# Editing a minibinder against the DNA polymerase III chi subunit

The target was the chi subunit of DNA polymerase III from Caldithrix abyssi.

Target sequence: MQKIIFIELPVARKEQYVTDITESLFALNKSIHIFAQKNNLVALDRLLWVRKPDSFLPHAIFQESDQENPDLLEPILLIDRPVRLTADVLILHDPLPVDQIGSYEIIIDFAELYDQNRLKDSRQRYKVFRDSGRFDLSFEKLGSFLKLIKAS

Starting binder: SVSEEEKREIRKELLKLIDEAEKAVLSGDKEKMIEVHEKVRALIKKLSNREVKKLVADLIWLMAEAHKDNVKGDKEAVRRRFNEYREKVKRVLG

A model of the two together, with the target as the first chain:
Amino acid sequence: MQKIIFIELPVARKEQYVTDITESLFALNKSIHIFAQKNNLVALDRLLWVRKPDSFLPHAIFQESDQENPDLLEPILLIDRPVRLTADVLILHDPLPVDQIGSYEIIIDFAELYDQNRLKDSRQRYKVFRDSGRFDLSFEKLGSFLKLIKAS
Amino acid sequence: SVSEEEKREIRKELLKLIDEAEKAVLSGDKEKMIEVHEKVRALIKKLSNREVKKLVADLIWLMAEAHKDNVKGDKEAVRRRFNEYREKVKRVLG
């Protein structure tokens, strides 16, 4: 079964958290897709380059022409739609319907504790994922998640 | 298939990018590393042969790994990685 981990976010710094999670996974040699709506992709693209002065996180925004050569892509891809490409990890910066989630080892979603509407939406997504029968579901704090992936 | 003339042109451009990449990594010049990454992606888009595209794309992964070595202060490891990649380029492109 695929794993979905809901990372609890106590403050409204989601892009920074996504960048930090991405860096930690990349340090473990994981390939990563980050799903986001177009307006959020531009911010994530910039932040992945500049957030930490001593890191270099090769990434690109997915273009349709890239689909023909999947093994030629950067280890980190920003996507605004489901893709046929594979990666180790999918990070759901923005929600993606369950029927559009492809095959990944780990899927990361978020429980945004600072926003009651988004928190309610994440609980609804949890129920949909659970009822699909496709996933092992868990919640983690960011610190616990980072310890967990480093131990594996 | 790739002609010998095309291989020579690709090799010339790639060797230039390798030198730029190595200098950027050793100096810790992240903005130059990003610039090289963009040039590598542009070169890949001009290519048709899958093996050559894969070879060129390897430079992006190489820069990321060499950067980790440089942050640890291991300059010799950086130079070793780039020299190994140069030997691979010779085997594939002549």

All structures and binding changes here came from a model's assessment of each variant's interface, so they were computed rather than measured.

## Methionine 33 to tyrosine, lysine 53 to leucine

The binder's Met33, in helix 2, rested against target Phe56, and its Lys53, in helix 3, against target Leu72. Editing both brought a large predicted loss. Tyr33 reached target Trp49 as well as Phe56, while Leu53 only grazed the target. The binder's Ile60 and Met63 lost their packing on target Pro58 and Phe56, respectively. The ring may have crowded its neighbors, though this design could not separate the edits.

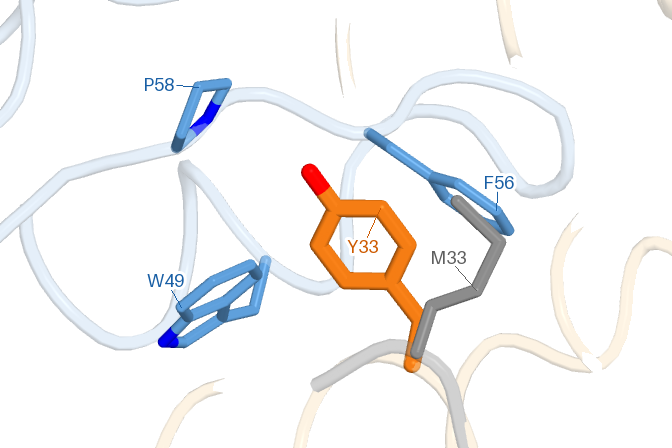
Methionine 33 to tyrosine near Trp49, Phe56 and Pro58, with the old side chain gray, the new one orange and target residues blue. The close-ups each come from a single predicted structure, whose polar contacts are dashed; the text goes by what most predictions agree on, which may be fewer bonds.

## Lysine 30 to leucine, lysine 45 to glutamine

In the binder's helix 2, Lys30 hydrogen-bonded to the target backbone at Trp49, Lys52 and Ser55, and Lys45 to target Gln63. The design scored below the current lead, still the starting binder. Leu30 lay against the target loop from Pro53 to Phe56, but a hydrocarbon side chain cannot donate hydrogen bonds to backbone carbonyls. Gln45 had no lasting partner, so either edit could have been responsible.

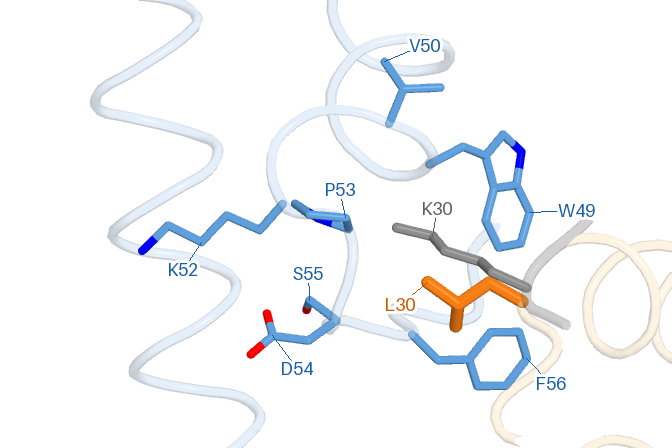
Lysine 30 to leucine beside target Trp49 and the Lys52 to Phe56 loop.

## Methionine 33 to tryptophan

This edit changed only the binder's Met33, the neighbor of target Phe56. The design came out far behind in the prediction. Trp33 still touched Phe56, but the binder's Met63 no longer did, suggesting that a bulky, rigid ring disturbed the packing around that target residue.

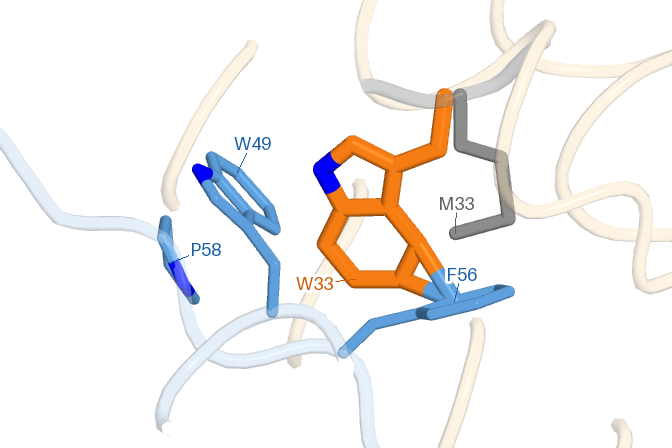
Methionine 33 to tryptophan near target Trp49, Phe56 and Pro58.

## Lysine 30 to arginine, histidine 67 to glutamate

The binder's Lys30 bonded to backbone around target Trp49 to Ser55. Its His67, in helix 3, bonded to the backbone of target Asp54 and lay against Asp54, Ser55 and Phe56. Together the edits were expected to reduce affinity. Arg30 kept the backbone bonds and added target Pro53, whereas Glu67 retained only the Phe56 contact. A carboxylate cannot donate to a carbonyl and might be repelled by Asp54, making Glu67 the likelier, but unproven, cause.

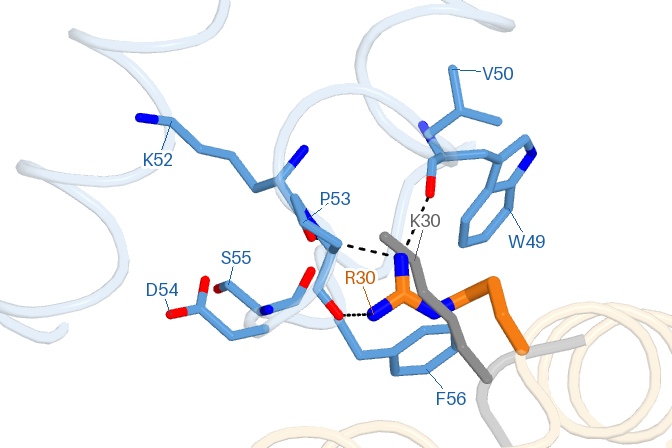
Lysine 30 to arginine beside target Trp49, Lys52, Pro53, Ser55 and Phe56.

## Isoleucine 60 to phenylalanine

The binder's Ile60, in helix 3, touched target Pro58. With phenylalanine there, the design was predicted to bind more tightly and became the current lead. The ring kept Pro58 and extended to target Leu73, Glu74 and Pro75. Aromatic faces pair well with proline rings, and this one probably filled space that isoleucine had left open.

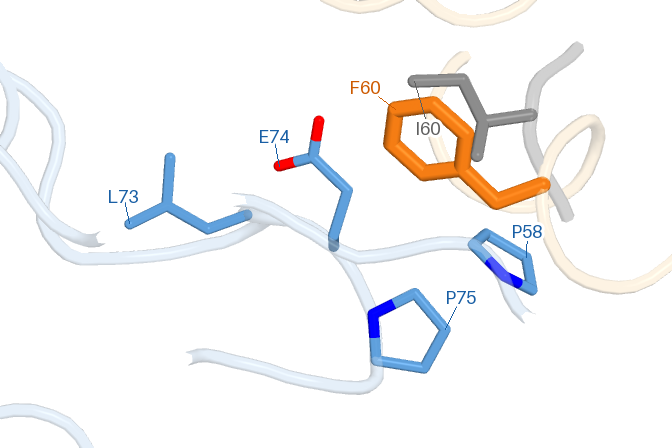
Isoleucine 60 to phenylalanine among target Pro58, Leu73, Glu74 and Pro75.

## Histidine 67 to asparagine

In the current lead, the binder's His67 bonded to the backbone of target Pro53 and lay along Asp54, Ser55 and Phe56. Asparagine scored about level, and the lead was unchanged. Asn67 bonded to the target's Asp54 backbone instead and still touched Phe56, so a smaller hydrogen-bond donor apparently sufficed.

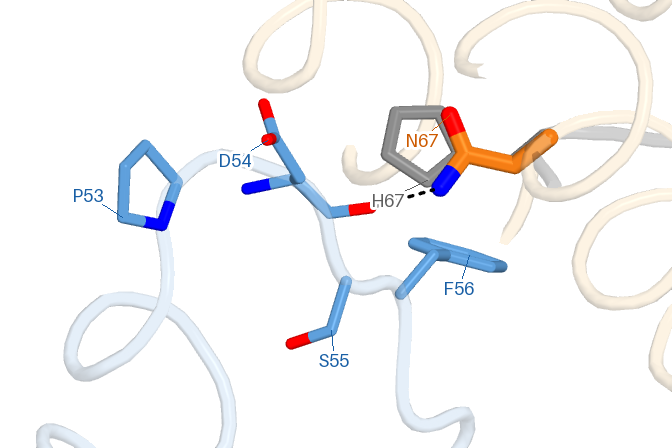
Histidine 67 to asparagine beside target Pro53, Asp54, Ser55 and Phe56.

## Methionine 33 to histidine

The binder's Met33 still sat against target Phe56. Histidine produced a large predicted loss. It kept that contact, although the binder's Ala64 lost its own with Phe56. A stiff, polar ring was probably a poor substitute for a flexible, greasy chain.

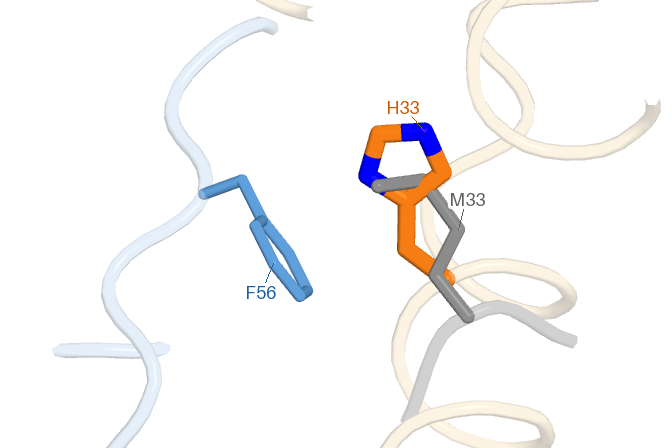
Methionine 33 to histidine next to target Phe56.

## Lysine 53 to serine

The binder's Lys53 hydrogen-bonded to target Asn69 and leaned on Leu72. Shortening it made no real difference to the prediction, and the edit was not kept. Ser53 merely brushed target Asp71, implying that the lysine's contacts had contributed little.

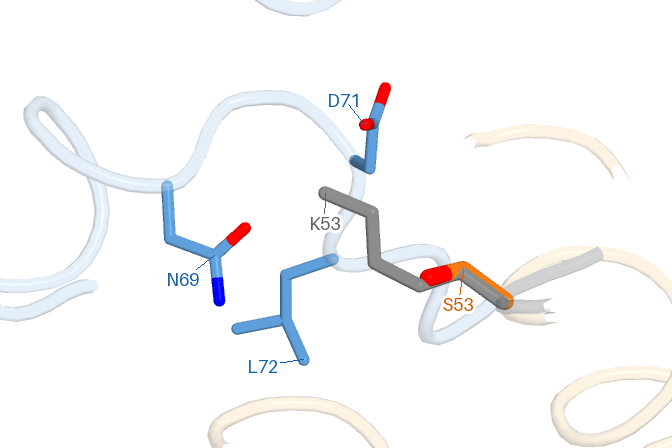
Lysine 53 to serine near target Asn69, Asp71 and Leu72.

## Lysine 54 to glutamate, histidine 67 to asparagine

In the binder's helix 3, Lys54 touched target Leu72, while His67 met the target's Pro53 to Phe56 loop. The pair gave a predicted gain and joined Phe60 in the current lead. Asn67 again bonded to the target's Asp54 backbone, and Glu54 only skimmed target Leu73. The binder's Lys53 gained a salt bridge to target Asp71, and its Arg41 a bond to the target's His59 backbone, though its Arg41 and Arg50 lost salt bridges. Since Asn67 alone had been neutral, Glu54 probably mattered, by itself or in combination, perhaps by rearranging nearby charged side chains.

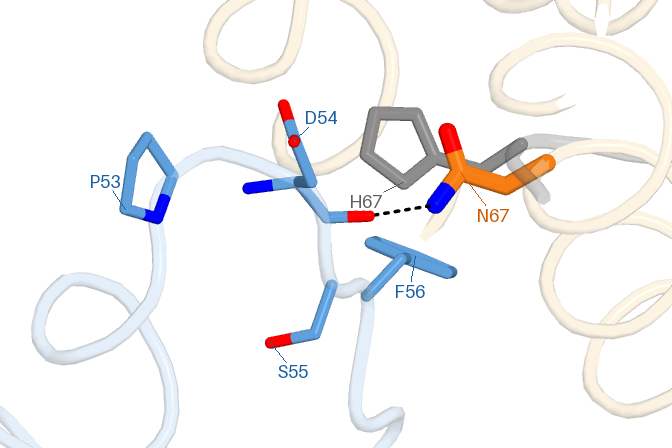
Histidine 67 to asparagine, shown with target Pro53, Asp54, Ser55 and Phe56.

## Alanine 57 to lysine

The binder's Ala57, in helix 3, nestled against target Leu73. Lysine came out roughly even in the prediction and was not carried forward. It bonded to the target's Asp71 backbone but gave up Leu73, plausibly an even trade.

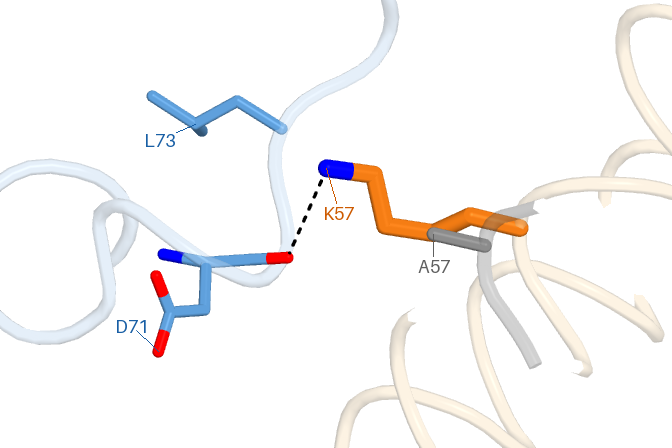
Alanine 57 to lysine near target Asp71 and Leu73.

## Phenylalanine 60 to tryptophan

The binder's Phe60 spanned target Pro58, Leu73, Glu74 and Pro75. The tryptophan design was predicted to bind more weakly than the current lead. Trp60 missed Pro75, and the binder's Asn67 slipped off target Phe56. The larger ring seemed to fit less neatly.

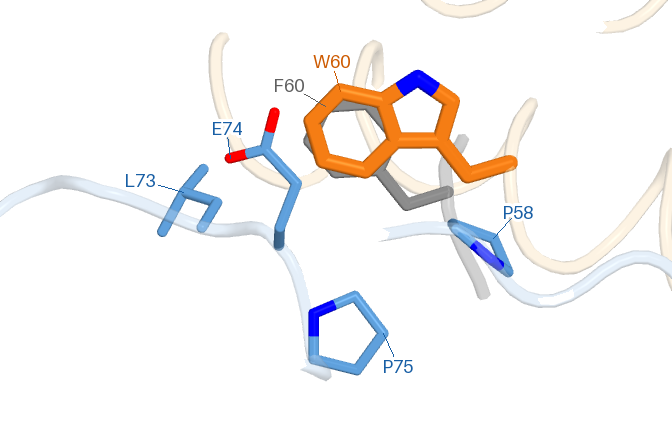
Phenylalanine 60 to tryptophan among target Pro58, Leu73, Glu74 and Pro75.

## Phenylalanine 60 to isoleucine

This edit restored the binder's original residue where Phe60 covered target Pro58 and Leu73 to Pro75. The design scored far below the current lead. Ile60 reached only Pro58 and Glu74, and the binder's His37 lost its contact with Pro58. This supported the idea that the site favored a flat ring with enough reach.

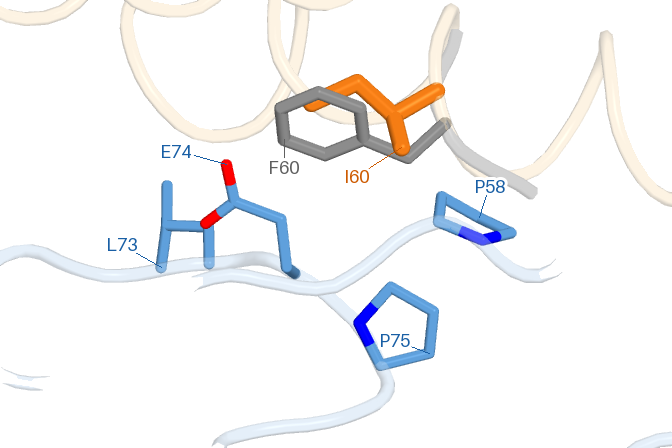
Phenylalanine 60 to isoleucine near target Pro58, Leu73, Glu74 and Pro75.

## Glutamate 38 to lysine

The binder's Glu38, in helix 2, had no persistent contact with the target. Reversing its charge was expected to enhance affinity, and this design became the current lead. Lys38 had no partner either, so direct contacts did not explain the gain. Elsewhere, the binder's Glu31 formed a salt bridge with target Arg46 and its Ile34 reached target Phe56, while its Phe60 lost target Leu73. Longer-range attraction to the target's acidic residues was one possible cause.

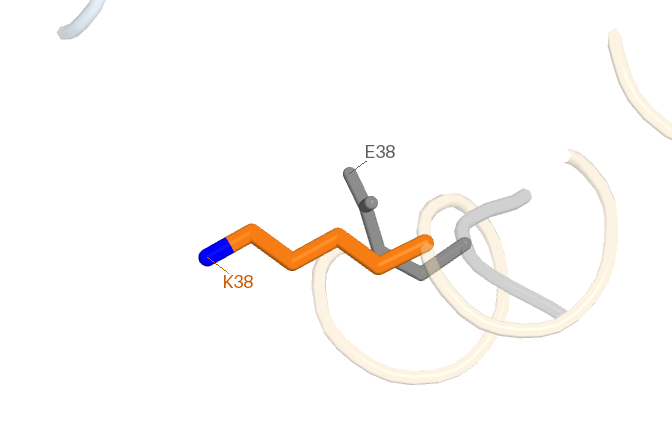
Glutamate 38 to lysine, with no target residue near enough to draw.

## Histidine 37 to tyrosine

The binder's His37, in helix 2, sat against target Trp49, Pro58 and Glu74, hydrogen-bonding to Glu74 and the His59 backbone. Tyrosine fell far behind in the prediction. It kept all those partners, leaving the size of the loss poorly explained. The binder's Glu31 lost its salt bridge and its Ile34 left target Phe56, so the longer side chain may have nudged the helix.

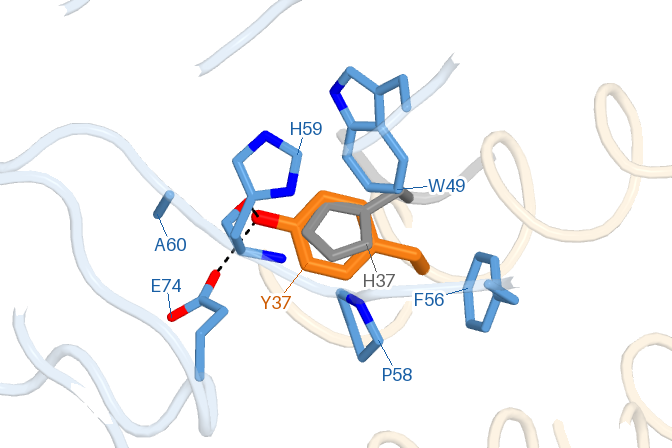
Histidine 37 to tyrosine among target Trp49, Pro58, His59 and Glu74.

## Methionine 33 to leucine

Here the binder's Met33, against target Phe56, gave way to a similarly sized hydrophobic residue. The result was a predicted loss, though not a large one. Leu33 still touched Phe56, but the binder's Ile34 no longer did. With every replacement behind, methionine's unbranched flexibility seemed to matter beyond hydrophobicity alone.

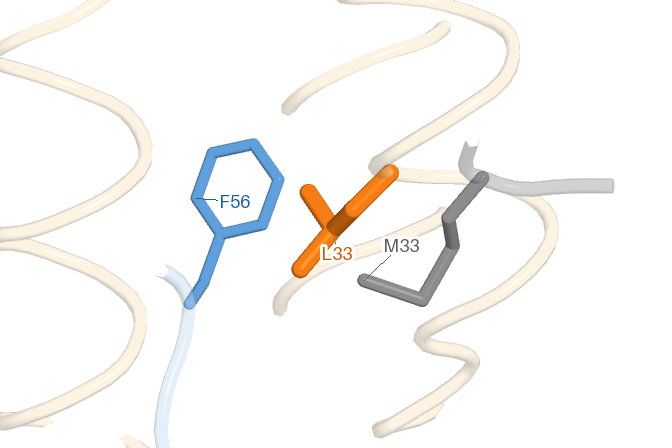
Methionine 33 to leucine next to target Phe56.

## Lysine 53 to arginine, phenylalanine 60 to valine

The binder's Lys53 formed a salt bridge with target Asp71, and its Phe60 lay on target Pro58 and Glu74. The design was predicted to bind much more weakly. The binder shifted on the target, with Arg53 meeting target Asn69 and Leu72, and Val60 touching only Pro58. The binder's His37 lost its contacts with target Pro58 and His59. Given the isoleucine result, removing the ring was the likelier cause, although neither edit was tested alone.

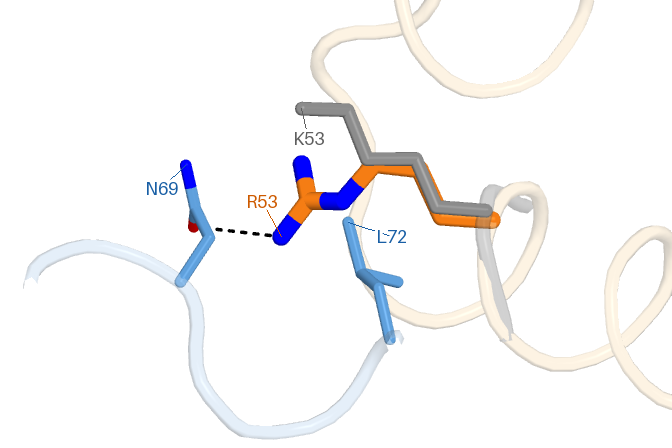
Lysine 53 to arginine near target Asn69 and Leu72, with the old binder overlaid on the new pose.

## What the predictions favored against this target

The best design carried glutamate 38 to lysine, lysine 54 to glutamate, isoleucine 60 to phenylalanine and histidine 67 to asparagine. It scored far above the starting binder, with a confidently modelled interface.

Final binder: SVSEEEKREIRKELLKLIDEAEKAVLSGDKEKMIEVHKKVRALIKKLSNREVKELVADLFWLMAEANKDNVKGDKEAVRRRFNEYREKVKRVLG

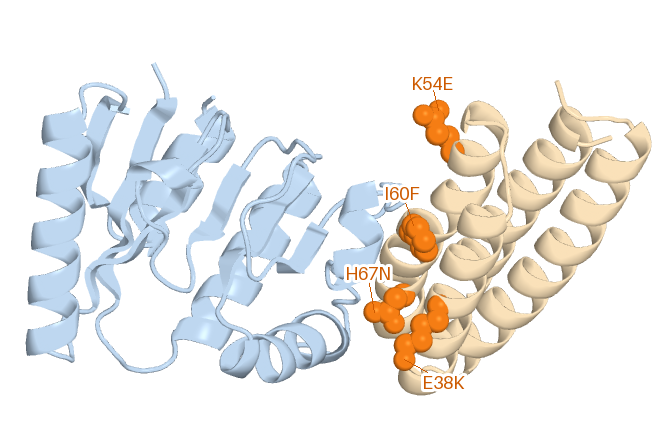
The final complex, with the target pale blue, the binder pale orange and side chains that differ from the start as orange spheres.

The predictions favored closely fitted side chains around target Trp49, Phe56 and Pro58. On the binder, that meant flexible methionine at 33, compact histidine at 37, which also bonded to target Glu74, and phenylalanine at 60. The binder's Ile34, Trp61, Met63 and Ala64 added packing, and its Arg41 paired with Glu74, but these were never varied.

The target's Trp49 to Ser55 backbone appeared to suit hydrogen-bond donors: lysine at binder position 30, though it was only edited in pairs, and histidine or asparagine at 67. Binder positions 53 and 57 tolerated serine and lysine, respectively. Lys38, and Glu54 alongside Asn67, were favored despite little or no direct contact.

The predictions argued against rings or branching at binder position 33, tyrosine at 37, and smaller aliphatic residues or tryptophan at 60. Less certainly, they also disfavored leucine at 30 and glutamate at 67.